Student: Which surface does this nanobody cover on its target, an RRM domain-containing protein from Leptolyngbyaceae?

Target: MNSYPLSSLKVPSGSTPIVLQKLVKRCHVALPDTLEPVSAIVFEQQFYAYVRFFPTSEAAQRGATRMVERGNRVVLTRIPKGLVLWVWVPDALLIPSSAKSTKKSD

Starting nanobody: QVQLQESGGGLVQAGGSLRLSCAASGSSLRPYVGGWYRQAPGKQRELLASINSFLFRYYADSVKDRFTISRDNAKNTVYLQINSLKPEDTAVYYCNSHIWTSLLDSEEYWGQGTQVTVSS

Predicted starting complex, target first:
């Protein structure tokens, strides 16, 4: 049984936290059914996987709201060109930095 | 144009089980979040379960011990296994799919619904 904390009470719709991306760690994670590493961040000691980029705050908040309405936990990060949406992935496993050994030419 | 096709509903005795399917066709864009809702007569439509493209699953408290959502990306299909059915589970069950269509936009698609009727 997943027991959500009572502190997650009445979270307002469309009120998704926005943090500066340079203040969060970037990493790559593995998910149970994902064959490729997934780009992720660490936010509040939890993994959040890359969803997509939005060029405007209005589009980002709409996208975040739609995911929250479907039970997802999300965070937005600010970068110079806009906002990035990330989704909580509690089952993710960190991929060690040695994953950079992929040296295939493009 | 995305189309959602539901199947698997029907009449079942209390305590029984059904497996609902929601097959998506039309767009090459992968559904980002798939979900199942239900609506009984005179009641508001309620979210039961969802599954995102990273396979994180959400369940409403009312069903979390009896329902299981899954997806088969190769078939572009989302499933809802509904077990230990009770008469109060009688409703029209709808699948829903959310697809990103551009940097500024997304679309939400609904199936036509499938009736589940649980007899006592």
């Amino acid at each position: 049984m997943n027991s959500y904390p009572l502190s997650s009470l009445k979270v307002p719709s469309g009120s998704t936290p926005i943090v500066l991306q340079k203040l969060v760690k970037r990493c790559h994670v593995a998910l149970p059914d994902t064959l490729e590493p997934v780009s992720a961040i660490v936010f509040e000691q939890q993994f959040y996987a890359y969803v997509r980029f939005f060029p405007t705050s209005e589009a980002a908040q709409r996208g975040a709201t739609r995911m929250v309405e479907r039970g997802n936990r999300v965070v937005l990060t600010r970068i110079p060109k806009g906002l990035v949406l990330w989704v909580w992935v509690p089952d993710a496993l960190l991929i060690p930095s040695s994953a950079k050994s992929t040296k295939k030419s493009d | 144009q995305v189309q959602l096709q539901e199947s698997g509903g029907g009449l079942v005795q209390a305590g029984g089980s059904l497996r609902l399917s929601c097959a998506a066709s039309g767009s090459s864009l992968r559904p980002y979040v798939g979900g199942w809702y239900r609506q009984a007569p005179g009641k508001q439509r309620e979210l039961l379960a969802s599954i995102n493209s990273f396979l994180f699953r959400y369940y409403a408290d009312s069903v979390k011990d009896r329902f299981t959502i899954s997806r088969d990306n190769a078939k572009n299909t989302v499933y809802l296994q509904i077990n230990s059915l009770k008469p109060e589970d009688t409703a029209v069950y709808y699948c829903n799919s959310h697809i990103w269509t551009s940097l500024l936009d997304s679309e939400e698609y609904w199936g036509q619904g499938t009736q589940v009727t649980v007899s006592s």

Tutor: It covers a helix, neighbouring strands and surrounding loops. The structures are computed, so every effect on binding is a prediction. Numbering is sequential along each chain, not an antibody scheme. Each variant modifies the current lead, initially the starting nanobody.

Student: Binder Phe54 in CDR2 contacts target Leu31, Val38, Ala49, Val87 and Val89. In CDR3, Ser106 hydrogen-bonds to target Arg66 and Glu108 salt-bridges target Arg70. Would p.Phe54Tyr + p.Ser106Leu + p.Glu108Lys lose grip?

Tutor: Yes, its predicted grip loosens greatly, with no reliable pose. Lysine may repel target Arg70, but the replacements aren't separated.

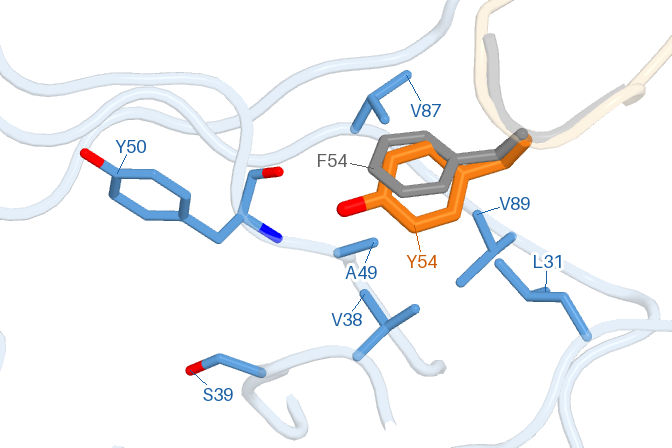
Overlay of p.Phe54Tyr on the lead's pose near target Leu31 and Val87, with the old side chain gray, the new orange and target residues blue. These views use one predicted model apiece and draw its polar contacts as dashes; the text follows the consensus of the predictions, so the two can differ.

Student: Binder Tyr32 in CDR1 touches target Met67, Asn52 hydrogen-bonds to target Asn72, and Trp100 contacts target Val51, Arg52, Phe54, Gly63 and Leu85. Is p.Tyr32Phe + p.Asn52Tyr + p.Trp100Val favourable?

Tutor: Strongly unfavourable, by prediction, and its placement is uncertain. Valine may underfill tryptophan's space.

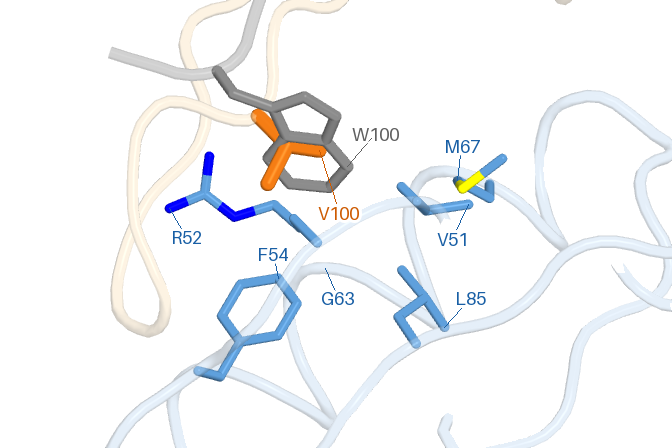
Overlay of p.Trp100Val near target Val51, Phe54 and Leu85.

Student: Binder Phe56 rests on target Trp88 and Pro90, Leu103 on target Pro55. Does binding drop with p.Phe56Ile + p.Leu103Phe + p.Glu108Trp?

Tutor: Yes, predicted binding drops sharply, leaving no dependable pose. Losing the acid facing target Arg70 could contribute.

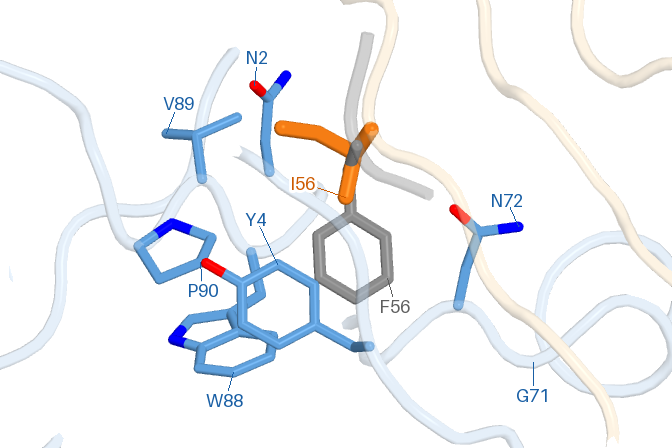
Close-up of p.Phe56Ile near target Trp88 and Pro90.

Student: Does p.Phe54Ile alone, in that hydrophobic target patch, reduce the hold?

Tutor: Yes, the modelled hold is reduced. Isoleucine reaches only target Leu31 and Val87, suggesting that filling the patch takes more than hydrophobicity.

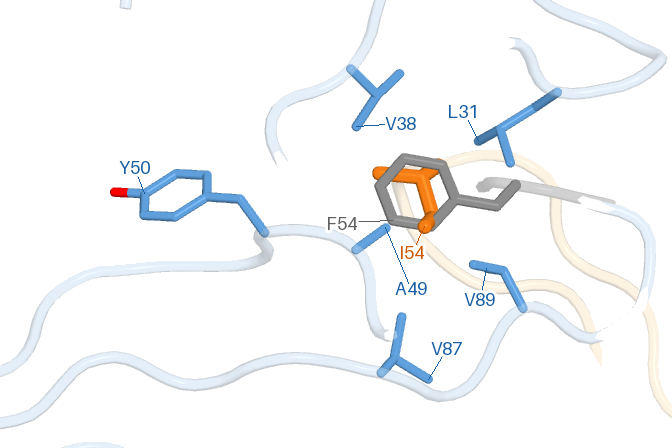
Close-up of p.Phe54Ile near target Leu31, Val38 and Val87.

Student: Binder Leu55 touches target Asp33. With the contacts to target Met67 and Pro55 also involved, would p.Tyr32Leu + p.Leu55Val + p.Leu103Glu bind worse or better?

Tutor: Worse, as modelled. Leu32 and Val55 keep their partners, while Glu103 trades target Pro55 for a backbone hydrogen bond to target Arg52. Binder Trp100 also loses target Val51, so poorer packing may be responsible.

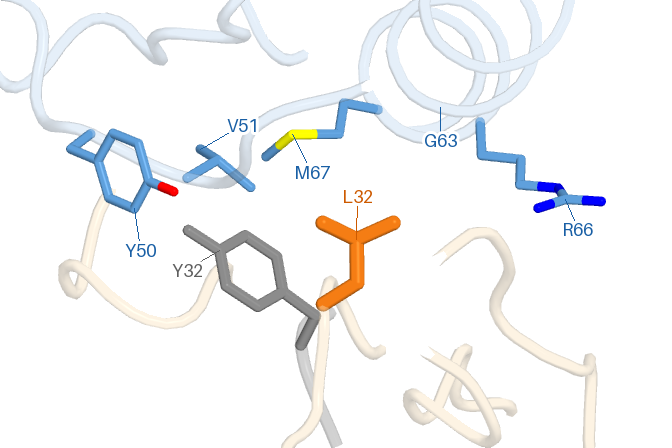
Close-up of p.Tyr32Leu near target Val51 and Met67.

Student: Binder Leu104 also touches target Pro55, and its backbone hydrogen-bonds to target Arg62. Is p.Asn52Leu + p.Leu103Phe + p.Leu104Ile a poorer binder than the current lead?

Tutor: Yes, a far poorer predicted binder, without a trustworthy pose. One possible cost is that leucine cannot make asparagine's bond to target Asn72.

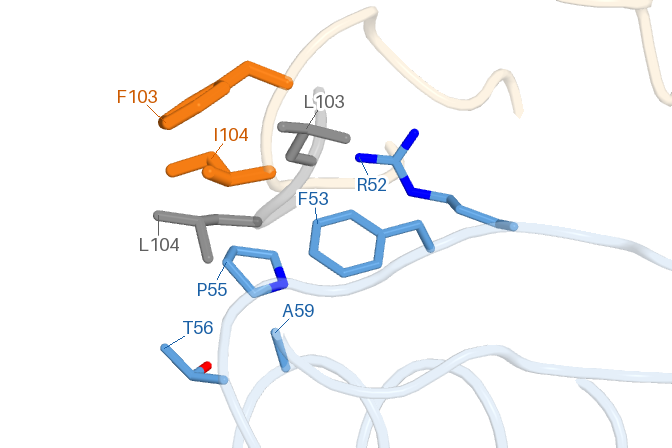
Close-up of p.Leu104Ile and p.Leu103Phe near target Arg52 and Pro55.

Student: Binder Trp100 lies between the target's helix and strands. Would p.Trp100Leu lose grip?

Tutor: Yes, the computed grip loosens drastically, and no convincing pose remains. Leucine is probably too small to span both surfaces.

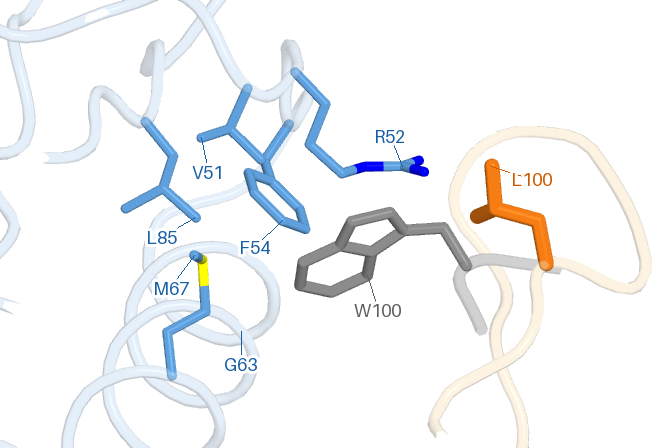
Overlay of p.Trp100Leu near target Phe54, Gly63 and Leu85.

Student: Is p.Asn52Ser + p.Phe54Ile + p.Leu103Ser, at the contacts with target Asn72, the hydrophobic patch and Pro55, favourable?

Tutor: It is predicted to be very unfavourable, with no secure placement. It fares worse than p.Phe54Ile alone, so one or both serines probably add damage.

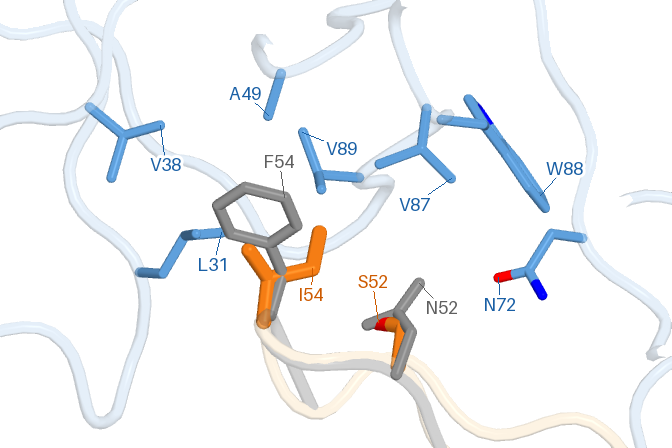
Overlay of p.Phe54Ile and p.Asn52Ser near target Asn72 and Val87.

Student: Binder Tyr32 leans on target Met67. Does binding drop with p.Tyr32Gly?

Tutor: Yes, modelled binding drops steeply, and the pose is unresolved. Glycine removes the packing side chain and may loosen CDR1.

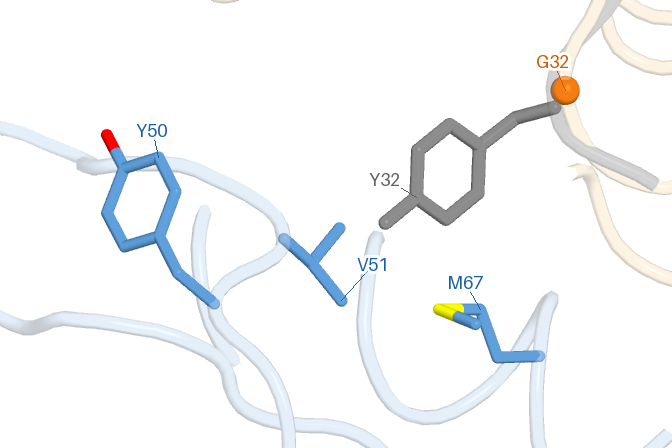
Overlay of p.Tyr32Gly near target Val51 and Met67.

Student: Binder Ser50 touches target Arg70 and hydrogen-bonds to its backbone, while Ser102's backbone bonds to target Arg52. Does p.Ser50Val + p.Phe54Ile + p.Ser102Asn reduce the hold?

Tutor: Yes, the predicted hold is greatly reduced, with no credible pose. Valine lacks serine's hydroxyl, which might compound the cost of Ile54.

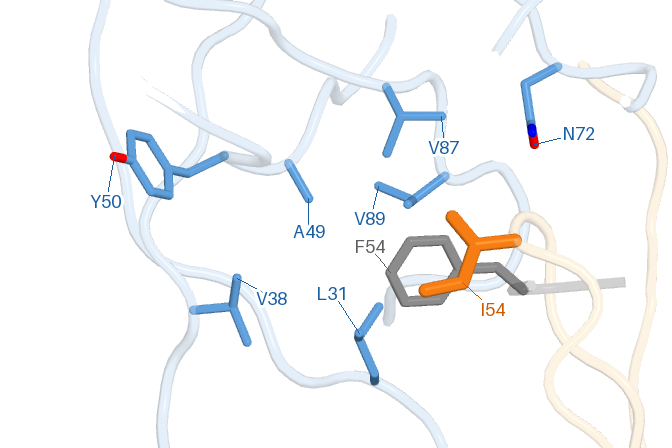
Close-up of p.Phe54Ile near target Leu31, Val87 and Val89.

Student: Binder Tyr58 rests on target Gly71, extending CDR2's packing. Would p.Phe54Arg + p.Phe56Leu + p.Tyr58Glu bind worse or better?

Tutor: Much worse in the prediction, and without clear placement. CDR2 loses aromatic rings, and arginine probably suits the hydrophobic patch poorly.

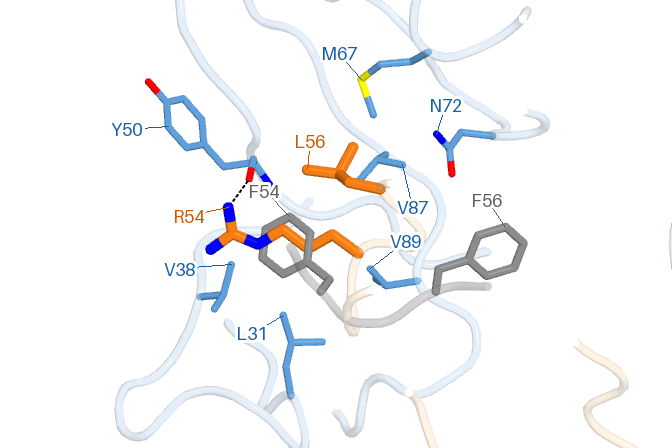
Close-up of p.Phe54Arg and p.Phe56Leu near target Leu31 and Val89.

Student: Is p.Phe54Glu + p.Leu103Ala + p.Ser106Arg, facing that patch and target Pro55 and Arg66, a poorer binder?

Tutor: Yes, it is expected to be far poorer, and its pose is doubtful. Burying glutamate and bringing arginine near target Arg66 are both plausible costs.

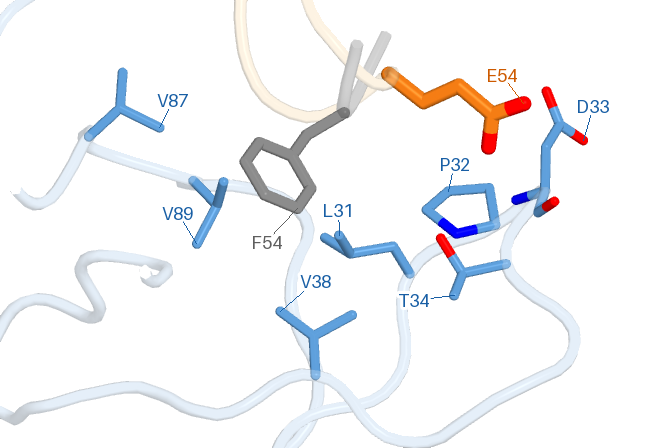
Overlay of p.Phe54Glu near target Leu31, Val38 and Val87.

Student: Binder His98 in CDR3 lies against target Arg66 and Arg70. Would p.His98Phe lose grip?

Tutor: No, its predicted grip tightens, making it the current lead. Phenylalanine keeps both arginines and adds target Met67, while binder Glu108 gains a salt bridge to target Arg66. The larger, nonpolar ring probably packs better along the helix.

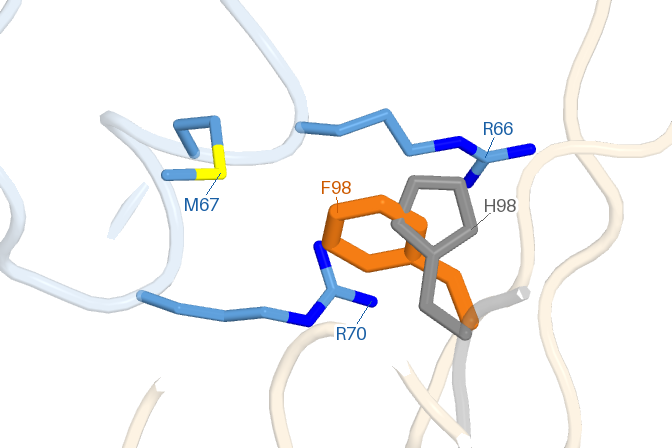
Close-up of p.His98Phe near target Arg66, Met67 and Arg70.

Student: Binder Gly34 in CDR1 has no steady contact, Glu107 grazes target Arg66, and Glu108 now bridges both arginines. Is p.Gly34Met + p.Glu107Ser + p.Glu108Asp favourable?

Tutor: Favourable, as computed, so all three enter the current lead. Met34 and Ser107 make no lasting contact, and Asp108 bridges only target Arg70. The backbones of binder Leu103 and Ser106 gain hydrogen bonds to target Arg52 and Arg66, respectively. However, binder Phe98 loses target Met67, and Ser50's packing and Asn96's bond with target Arg70 disappear. CDR3 may settle better, but no single replacement can take credit.

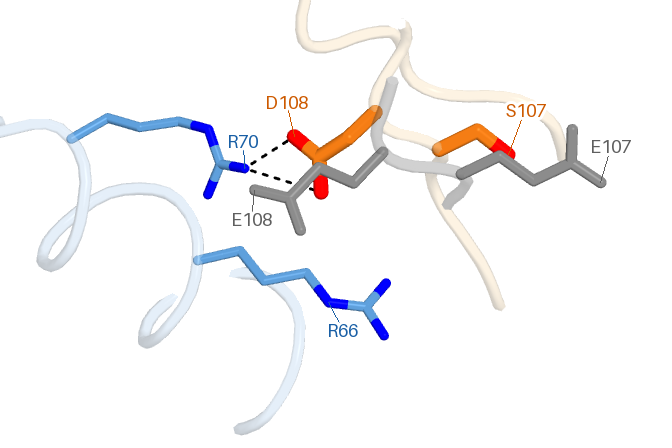
Close-up of p.Glu108Asp and p.Glu107Ser near target Arg66 and Arg70.

Student: Binder Tyr58 still touches target Gly71. Does binding drop with p.Tyr58Asn?

Tutor: Yes, predicted binding drops, although asparagine keeps that contact and adds a hydrogen bond to the glycine's backbone. Perhaps the broad ring covers this loop better.

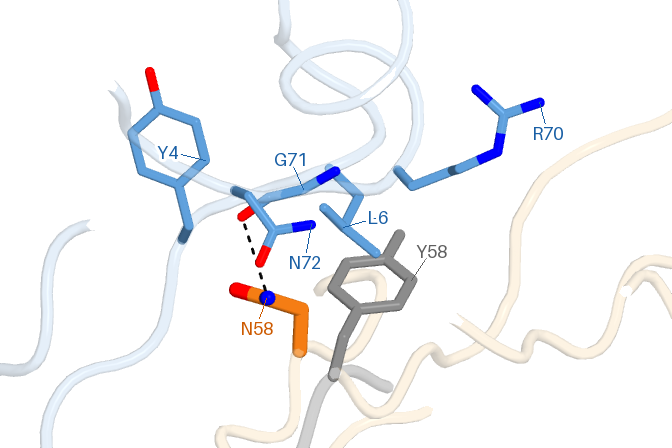
Close-up of p.Tyr58Asn near target Gly71 and Asn72.

Student: Binder Val33 in CDR1 touches target Arg70, Phe56 sits on target Trp88 and Pro90, and Ser106 bonds to target Arg66. Does p.Val33Glu + p.Phe56Ile + p.Ser106Ala reduce the hold?

Tutor: Yes, the modelled hold is reduced. Glu33 gains a salt bridge to target Arg70 and a hydrogen bond to target Asn72. Ile56 trades target Trp88 for Val89, and Ala106 merely touches target Arg66. The losses may outweigh the gains.

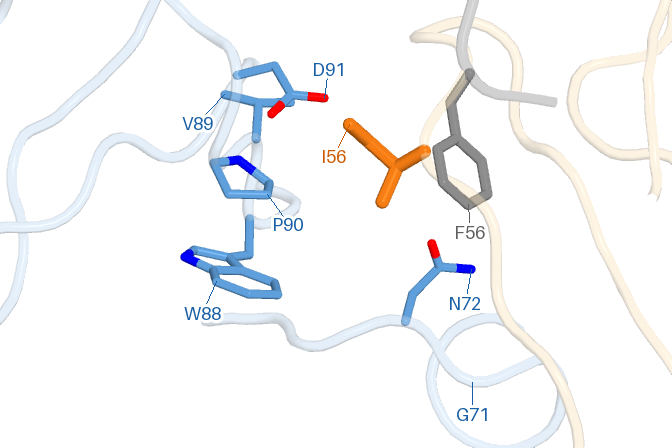
Close-up of p.Phe56Ile near target Trp88, Val89 and Pro90.

Student: Would p.Val33Glu alone, beside target Arg70, bind worse or better?

Tutor: Much worse than the current lead, by prediction. The salt bridge forms, but binder Ser50 and Asn52 lose their hydrogen bonds, and binder Phe54 loses target Val87. Glutamate may displace CDR2. The contacts don't establish why the preceding combination suffers less.

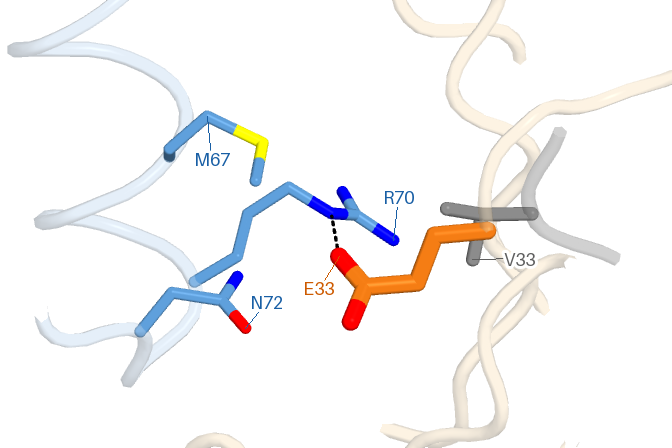
Close-up of p.Val33Glu near target Met67, Arg70 and Asn72.

Student: Binder Asp105 skims target Arg62 and Arg66, Tyr58 covers target Gly71, and Trp100 now also reaches target Met67. Is p.Tyr58Lys + p.Trp100Glu + p.Asp105Trp a poorer binder?

Tutor: Yes, far poorer as modelled, with no reliable pose. Glutamate probably cannot replace tryptophan's broad packing, though its effect isn't isolated.

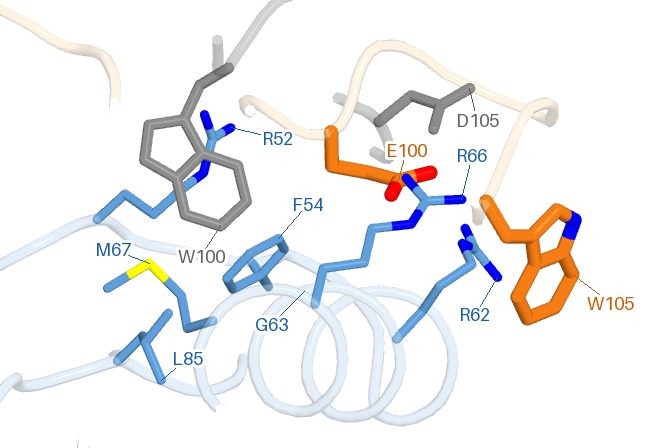
Overlay of p.Trp100Glu and p.Asp105Trp near target Phe54, Arg62 and Arg66.

Student: Which design comes out best?

Tutor: The one carrying p.Gly34Met + p.His98Phe + p.Glu107Ser + p.Glu108Asp, with a confidently modelled interface and far better predicted binding than the start.

Final nanobody: QVQLQESGGGLVQAGGSLRLSCAASGSSLRPYVMGWYRQAPGKQRELLASINSFLFRYYADSVKDRFTISRDNAKNTVYLQINSLKPEDTAVYYCNSFIWTSLLDSSDYWGQGTQVTVSS

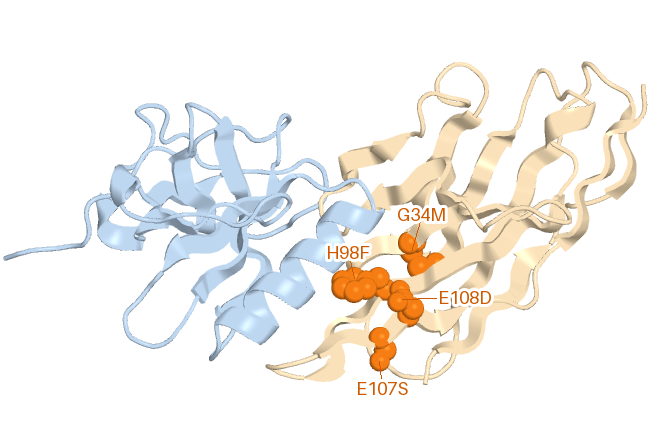
The final complex, with the target pale blue, the binder pale orange and side chains differing from the start as orange spheres.

Student: What does this target want from a binder?

Tutor: The predictions favor aromatic side chains: binder Trp100 between the target's helix and strands, Phe54 in the hydrophobic patch, Phe98 against target Arg66 and Arg70, Tyr32 on target Met67, and Tyr58 over target Gly71. Single replacements support each choice.

Less directly, they favor keeping an acid at binder position 108 for target Arg70, hydrogen bonds from binder Ser50, Asn52, Ser106 and the CDR3 backbone, and nonpolar packing from binder Phe56 and Leu103.

They argue against shrinking the aromatic anchors or replacing binder Val33 with glutamate, since a new salt bridge or hydrogen bond need not repay what it disturbs.